Q: The target is acylphosphatase from Gammaproteobacteria: MSKVCIIAWVYGRVQGVGFRYTTQYEAKRLGLTGYAKNLDDGSVEVVACGEEGQVEKLMQWLKSGGPRSARVERVLSEPHHPSGELTDFRIR

The starting nanobody, numbered sequentially along its chain, is: QVQLVESGGGLVQAGGSLRLSCAASGFIFSRNISHWYRQAPGKEREWVAAITYSGGNTHYADSVKGRFTISRDNAKNTVYLQMNSLKPEDTAVYYCNVNSTDDGGESYNYWGQGTQVTVSS

A: All structures and binding effects discussed here come from prediction rather than measurement.

Q: What does glutamate in place of the binder's Asn99 do?

A: Asn99, in CDR3, rests against the target's Asp41. Computed binding goes down sharply, and the parent sequence, the best design so far, stays. The candidate cannot be placed reliably on the target, plausibly because the new carboxylate repels Asp41.

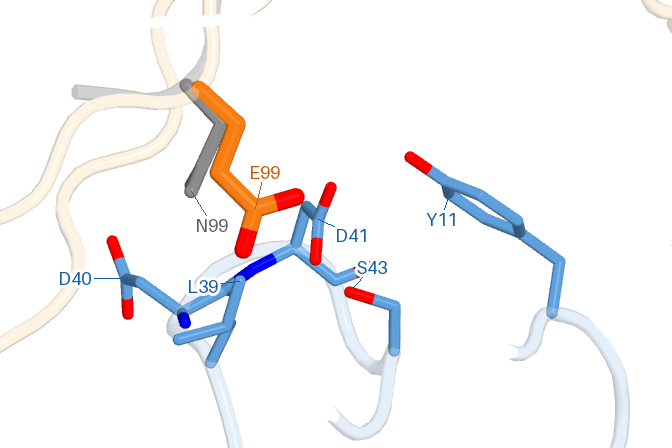
Glutamate in place of Asn99, overlaid on the parent's pose near target Asp40 and Asp41, with the old side chain gray, the new one orange and target residues blue. Only one of the repeated predictions is pictured each time, with dashes for its possible hydrogen bonds; the discussion ignores those that don't recur across predictions.

Q: What about tyrosine in place of both Ile33 and Asn99?

A: Ile33, in CDR1, touches target Trp9, while Asn99 touches target Asp41. This candidate scores far below the parent sequence and has no dependable binding orientation. The rings may crowd the interface, though neither can be blamed individually.

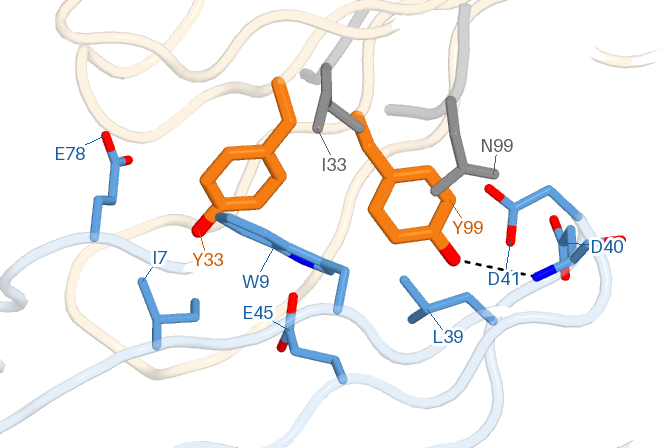
Tyrosines in place of Ile33 and Asn99, with target Trp9, Leu39 and Asp41.

Q: And lysine in place of Asn99, with arginine in place of Ser107?

A: Both sit in CDR3. Asn99 meets target Asp41, and Ser107 lies against target Leu39 and Asp40, hydrogen bonding to the latter's backbone. The pair is expected to hurt greatly. No convincing complex emerges, suggesting that opposite charge alone is not enough to suit this acidic loop.

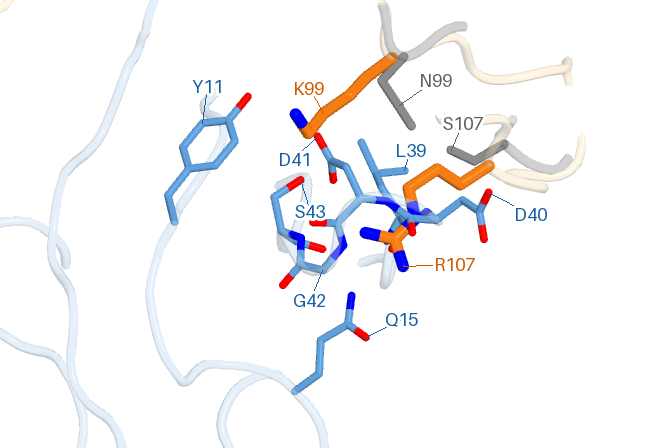
Lysine in place of Asn99 and arginine in place of Ser107, overlaid on the parent's pose near target Leu39, Asp40 and Asp41.

Q: How does aspartate in place of Asn57 fare, with histidine in place of Asn99?

A: Asn57, in CDR2, hydrogen bonds to target Glu78, and Asn99 contacts target Asp41. The modelled interface improves, and this becomes the parent sequence.

The binder shifts. Its Asp57 meets target Leu76 and bonds to the Ser77 backbone, while His99 touches target Leu39 and Asp41 and bonds to Asp40. Binder Ala50 and Thr52 also reach Leu76, although framework Tyr37 loses its bond to target Arg74. Broader packing may explain the gain, which could come from either substitution.

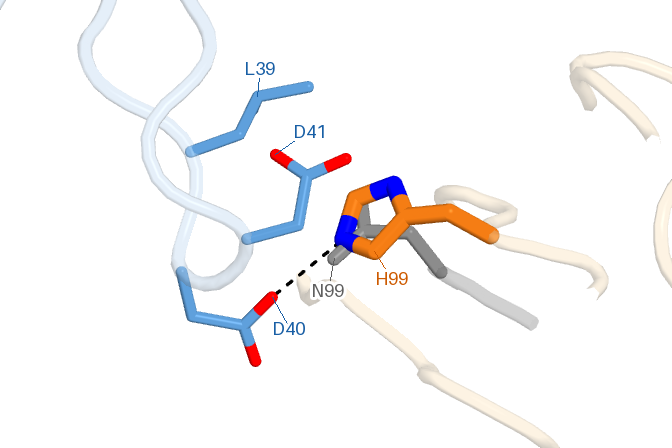
Histidine in place of Asn99, with target Leu39, Asp40 and Asp41.

Q: What follows from glutamine in place of His99?

A: His99 contacts target Leu39 and Asp41 and bonds to Asp40. The candidate is predicted to bind more tightly and is carried forward. Gln99 keeps the packing but bonds to the Asp41 backbone, while binder Ser107 gains hydrogen bonds to Asp40. A flexible, neutral amide probably fits this loop better than a ring.

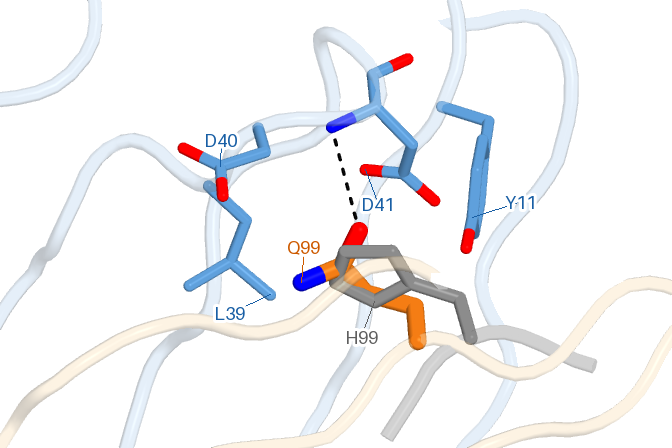
Glutamine in place of His99, with target Leu39, Asp40 and Asp41.

Q: What about histidine in place of Ile51 and aspartate in place of Gly105?

A: Ile51, in CDR2, only grazes target Leu76, and Gly105, in CDR3, bonds through its backbone to target Lys37. The modelled interface deteriorates badly, so neither is kept. His51 finds no stable partner, Asp105 merely brushes target Lys37 and Arg92, and binder Ile33, Ala50 and Asp57 all leave Leu76. Losing that hydrophobic packing is a likely cause.

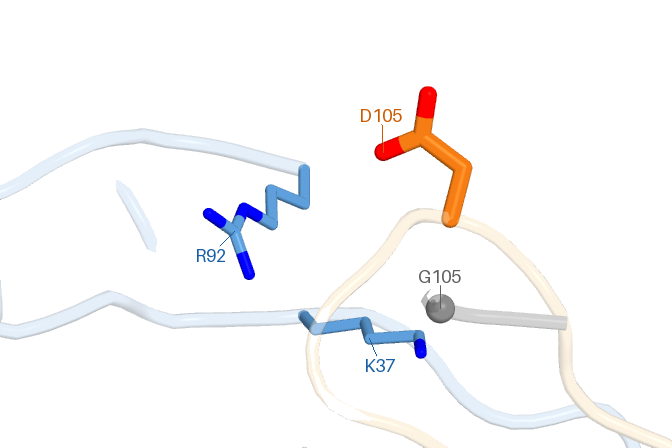
Aspartate in place of Gly105, with target Lys37 and Arg92.

Q: And tryptophan in place of Thr52, with isoleucine in place of His59?

A: In CDR2, Thr52 nestles among target Trp9, Leu76 and Glu78, hydrogen bonding to Glu78, and His59 lies against target Arg74 and Leu76. Computed binding drops steeply, with no trustworthy placement. Tryptophan may be too large for threonine's niche, but its effect is not isolated.

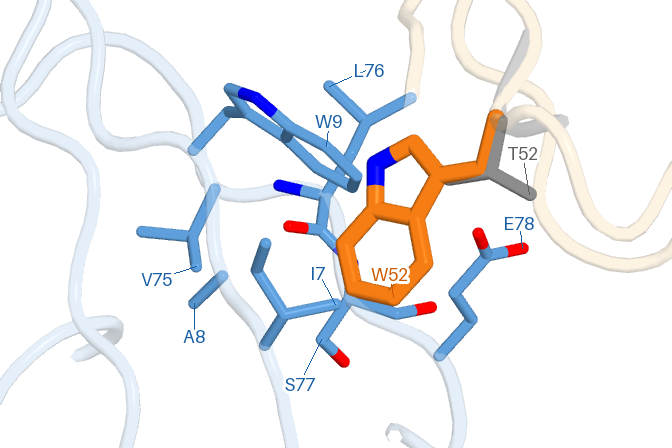
Tryptophan in place of Thr52, overlaid on the parent's pose near target Trp9, Leu76 and Glu78.

Q: What happens with lysine in place of Tyr53 and aspartate in place of Ser54?

A: These CDR2 residues face target Glu78: Tyr53 skims it, and Ser54 bonds to it through both backbone and side chain. The candidate scores far below the parent sequence. Both new residues make backbone bonds to Glu78, but the serine hydroxyl is gone and Asp54 brings a negative charge close, probably causing repulsion.

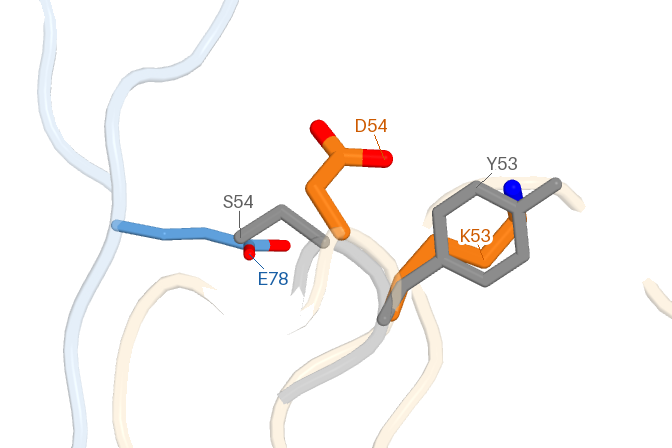
Lysine in place of Tyr53 and aspartate in place of Ser54, with target Glu78.

Q: What does alanine in place of both Asp57 and Tyr108 do?

A: Asp57 touches target Leu76 and bonds to the Ser77 backbone, whereas Tyr108, in CDR3, hardly reaches target Asp40. This candidate is predicted to bind more weakly. Both alanines make only glancing contact, and binder Ile33 loses Leu76. Removing the Asp57 interactions seems the likelier cause, though the pair leaves this open.

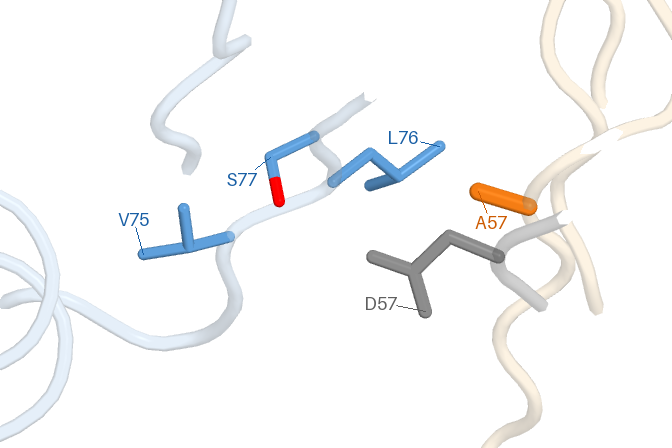
Alanine in place of Asp57, with target Val75, Leu76 and Ser77.

Q: How about glutamine in place of Asn32, with aspartate in place of Gly105?

A: Asn32, in CDR1, grazes target Trp9, and Gly105 has its backbone bond to target Lys37. Computed binding goes up, and both substitutions enter the parent sequence. Gln32 remains peripheral, while Asp105 keeps the backbone bond and adds a salt bridge to target Arg92. That bridge plausibly helps, although Gln32 may contribute. It is absent when Asp105 accompanies His51, so context appears to matter.

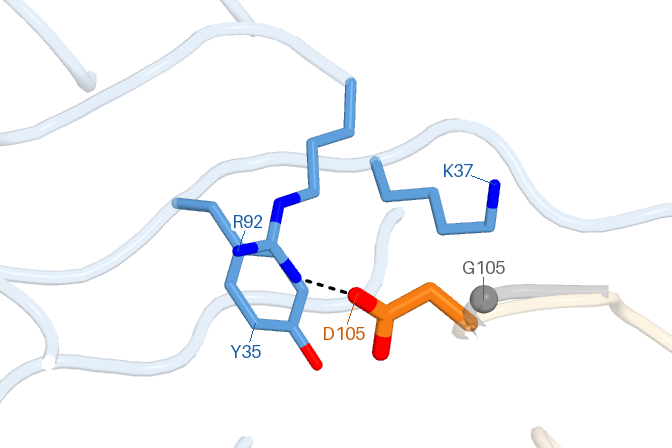
Aspartate in place of Gly105, with target Tyr35, Lys37 and Arg92.

Q: And phenylalanine in place of Tyr53?

A: Tyr53 has only marginal contact with target Glu78. Computed binding is essentially unchanged, and the parent sequence keeps tyrosine. Phe53 is just as marginal, so the hydroxyl seems dispensable.

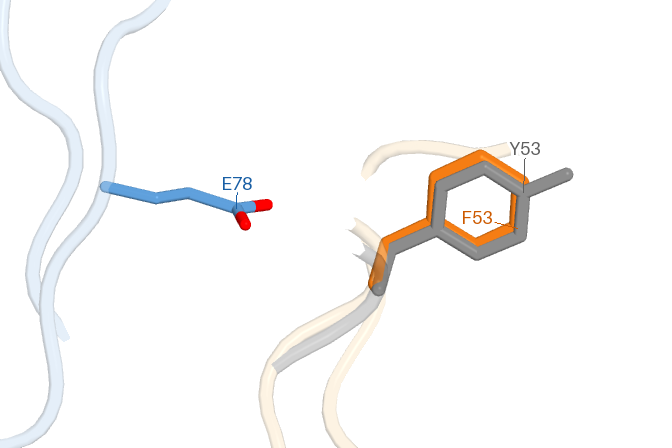
Phenylalanine in place of Tyr53, with target Glu78.

Q: What comes of serine in place of Ile33 and histidine in place of Gln99?

A: Ile33 spans target Trp9 and Leu76, while Gln99 touches target Leu39 and Asp41 and bonds to the latter's backbone. The modelled interface deteriorates severely. Ser33 reaches only Trp9, and His99 bonds to target Asp40 while binder Ser107 stops doing so. Reduced hydrophobic contact probably adds to the cost of undoing the glutamine substitution.

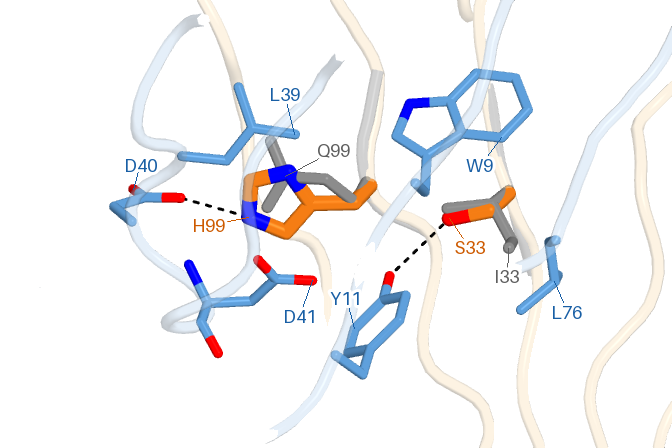
Serine in place of Ile33 and histidine in place of Gln99, with target Trp9, Asp40 and Leu76.

Q: What about valine in place of Thr52 and aspartate in place of Tyr53?

A: Thr52 contacts target Trp9 and Leu76 and bonds to Glu78, which Tyr53 only brushes. Together the substitutions are expected to hurt badly, and the binder's position becomes uncertain. Valine removes a hydrogen-bonding hydroxyl and aspartate adds negative charge near Glu78; either could be responsible.

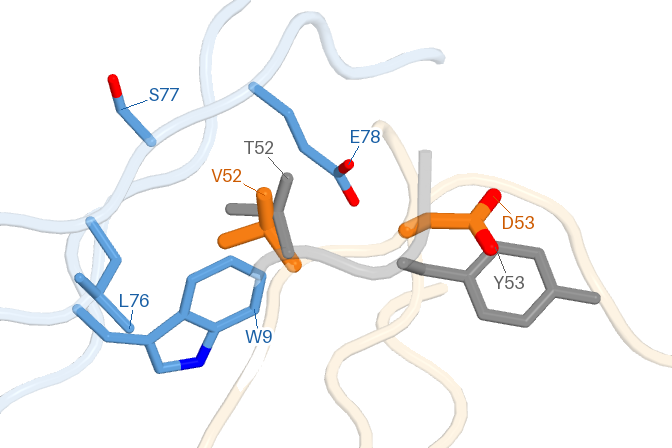
Valine in place of Thr52 and aspartate in place of Tyr53, with target Trp9, Leu76 and Glu78.

Q: How does alanine in place of Ile33 fare?

A: Ile33 lies across target Trp9 and Leu76. The candidate scores below the parent sequence. Ala33 retains Trp9 but misses Leu76, and binder Asp57 loses Leu76 too. This single substitution suggests that isoleucine's larger hydrophobic side chain helps hold the patch together.

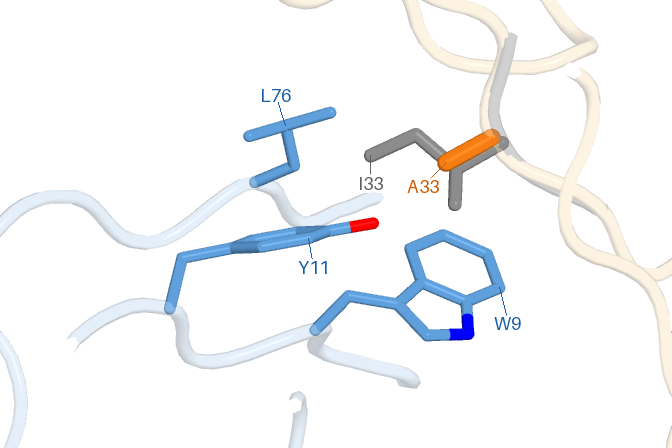
Alanine in place of Ile33, with target Trp9, Tyr11 and Leu76.

Q: And asparagine in place of Gln32, with tyrosine in place of Gln99?

A: Gln32 skims target Trp9, and Gln99 sits against target Leu39 and Asp41, bonding to the Asp41 backbone. The candidate is predicted to bind much more weakly. Asn32 still skims Trp9, and Tyr99 touches target Leu39, Asp40 and Asp41 and bonds to the Asp40 backbone. Binder Thr101 loses its bond to target Glu45, but these contacts do not readily explain so large a drop.

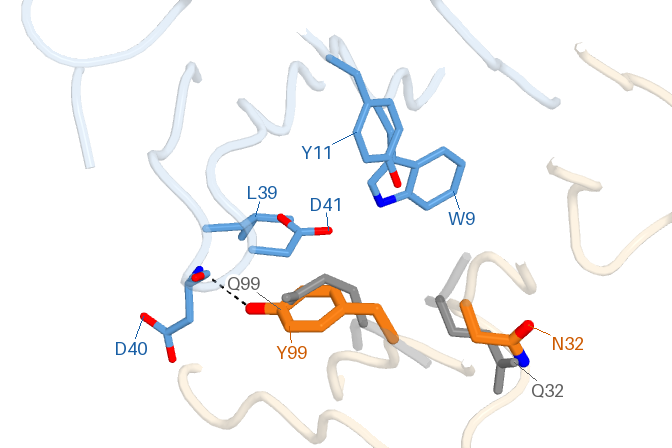
Asparagine in place of Gln32 and tyrosine in place of Gln99, with target Trp9, Leu39, Asp40 and Asp41.

Q: What happens with aspartate in place of Tyr53 and serine in place of Asp57?

A: Tyr53 grazes target Glu78, while Asp57 engages target Leu76 and the Ser77 backbone. Computed binding goes far down. Asp53 has no lasting contact, Ser57 scarcely reaches the strand, and binder Ile33, Ala50 and Thr52 all lose Leu76. New hydrogen bonds elsewhere apparently cannot make up for that packing.

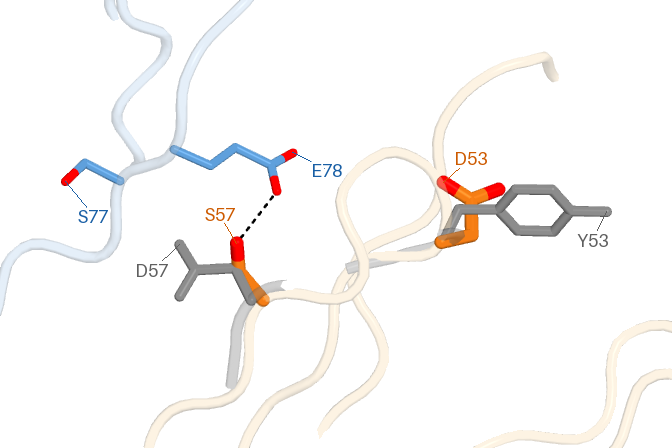
Aspartate in place of Tyr53 and serine in place of Asp57, near target Ser77 and Glu78, with the parent overlaid on the new pose.

Q: What does aspartate in place of Ser54 do by itself?

A: Ser54 bonds to target Glu78 through its backbone and hydroxyl. The modelled interface deteriorates sharply. The binder shifts, leaving Asp54 without a steady partner and breaking the bonds from binder Arg31 to target Tyr35 and from binder Ser107 to target Asp40. Exchanging a hydrogen-bond donor for a like charge probably drives this loop away from Glu78.

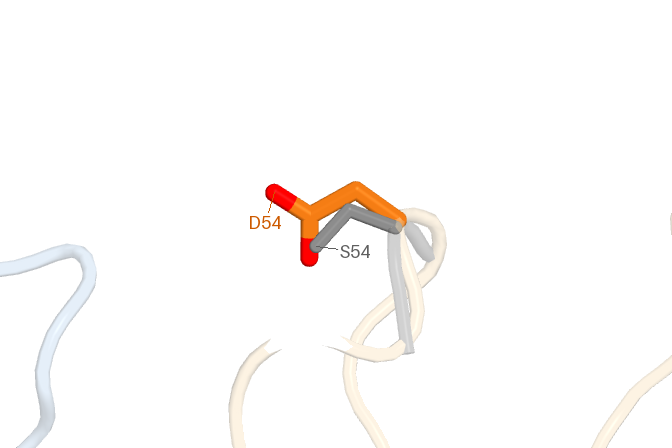
Aspartate in place of Ser54, with the parent overlaid on the new pose and no target residue near enough to draw.

Q: And histidine in place of Ile33, with serine in place of Asp105?

A: Ile33 contacts target Trp9 and Leu76, and Asp105 bonds to target Lys37 and pairs with Arg92. This candidate scores far below the parent sequence. His33 keeps isoleucine's partners and adds a bond to target Tyr11, but binder Thr52 loses Trp9 and Asp57 loses Leu76. Ser105 retains only the backbone bond to Lys37. Disturbed packing and the missing salt bridge may both matter.

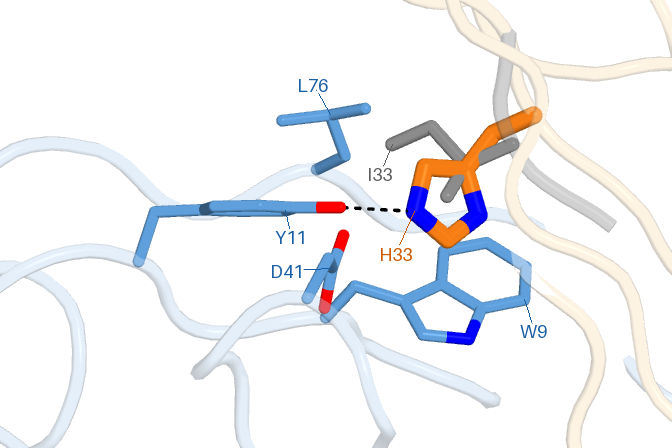
Histidine in place of Ile33, with target Trp9, Tyr11 and Leu76.

Q: Which design comes out best overall?

A: It has glutamine in place of Asn32, aspartate in place of Asn57, glutamine in place of Asn99 and aspartate in place of Gly105. Its interface is confidently modelled, and it is predicted to bind far more tightly than the starting nanobody.

Its sequence is: QVQLVESGGGLVQAGGSLRLSCAASGFIFSRQISHWYRQAPGKEREWVAAITYSGGDTHYADSVKGRFTISRDNAKNTVYLQMNSLKPEDTAVYYCNVQSTDDGDESYNYWGQGTQVTVSS

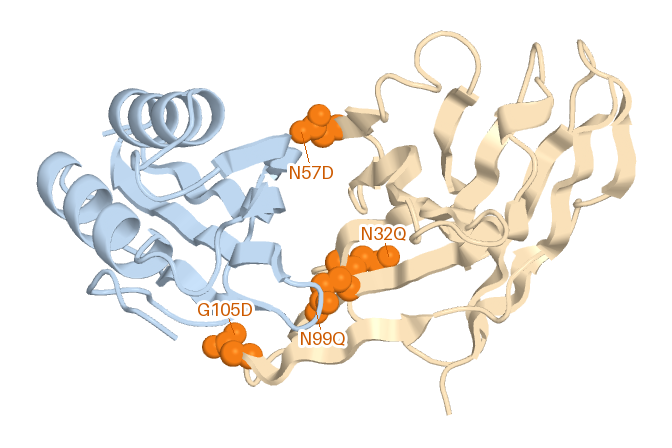
The final complex, with the target pale blue, the binder pale orange and side chains that differ from the start as orange spheres.

Q: What does this target want from a binder?

A: The predictions favor close packing over the target's Trp9 and Leu76, supplied by binder Ile33, Ala50, Thr52, Asp57 and His59. Position 33 appears to want a substantial aliphatic side chain, and aspartate at 57 also reaches the target's Ser77 backbone.

Around this patch, they favor well-fitted polar groups: small hydroxyl side chains at binder positions 52 and 54 for target Glu78, glutamine at 99 and serine at 107 for the target's Asp40 and Asp41 loop, and aspartate at 105 for target Arg92. Binder Arg31 pairs with target Glu45, and binder His35 bonds to target Tyr11, though no candidate varies them.

They disfavor an acid at binder position 54 or 99 and a smaller side chain at 33. Rings at 33 or 52, and tyrosine or lysine at 99, also look risky, although that evidence comes only from paired substitutions. Extra hydrogen bonds are not expected to pay off when they cost the packing on the target's Leu76.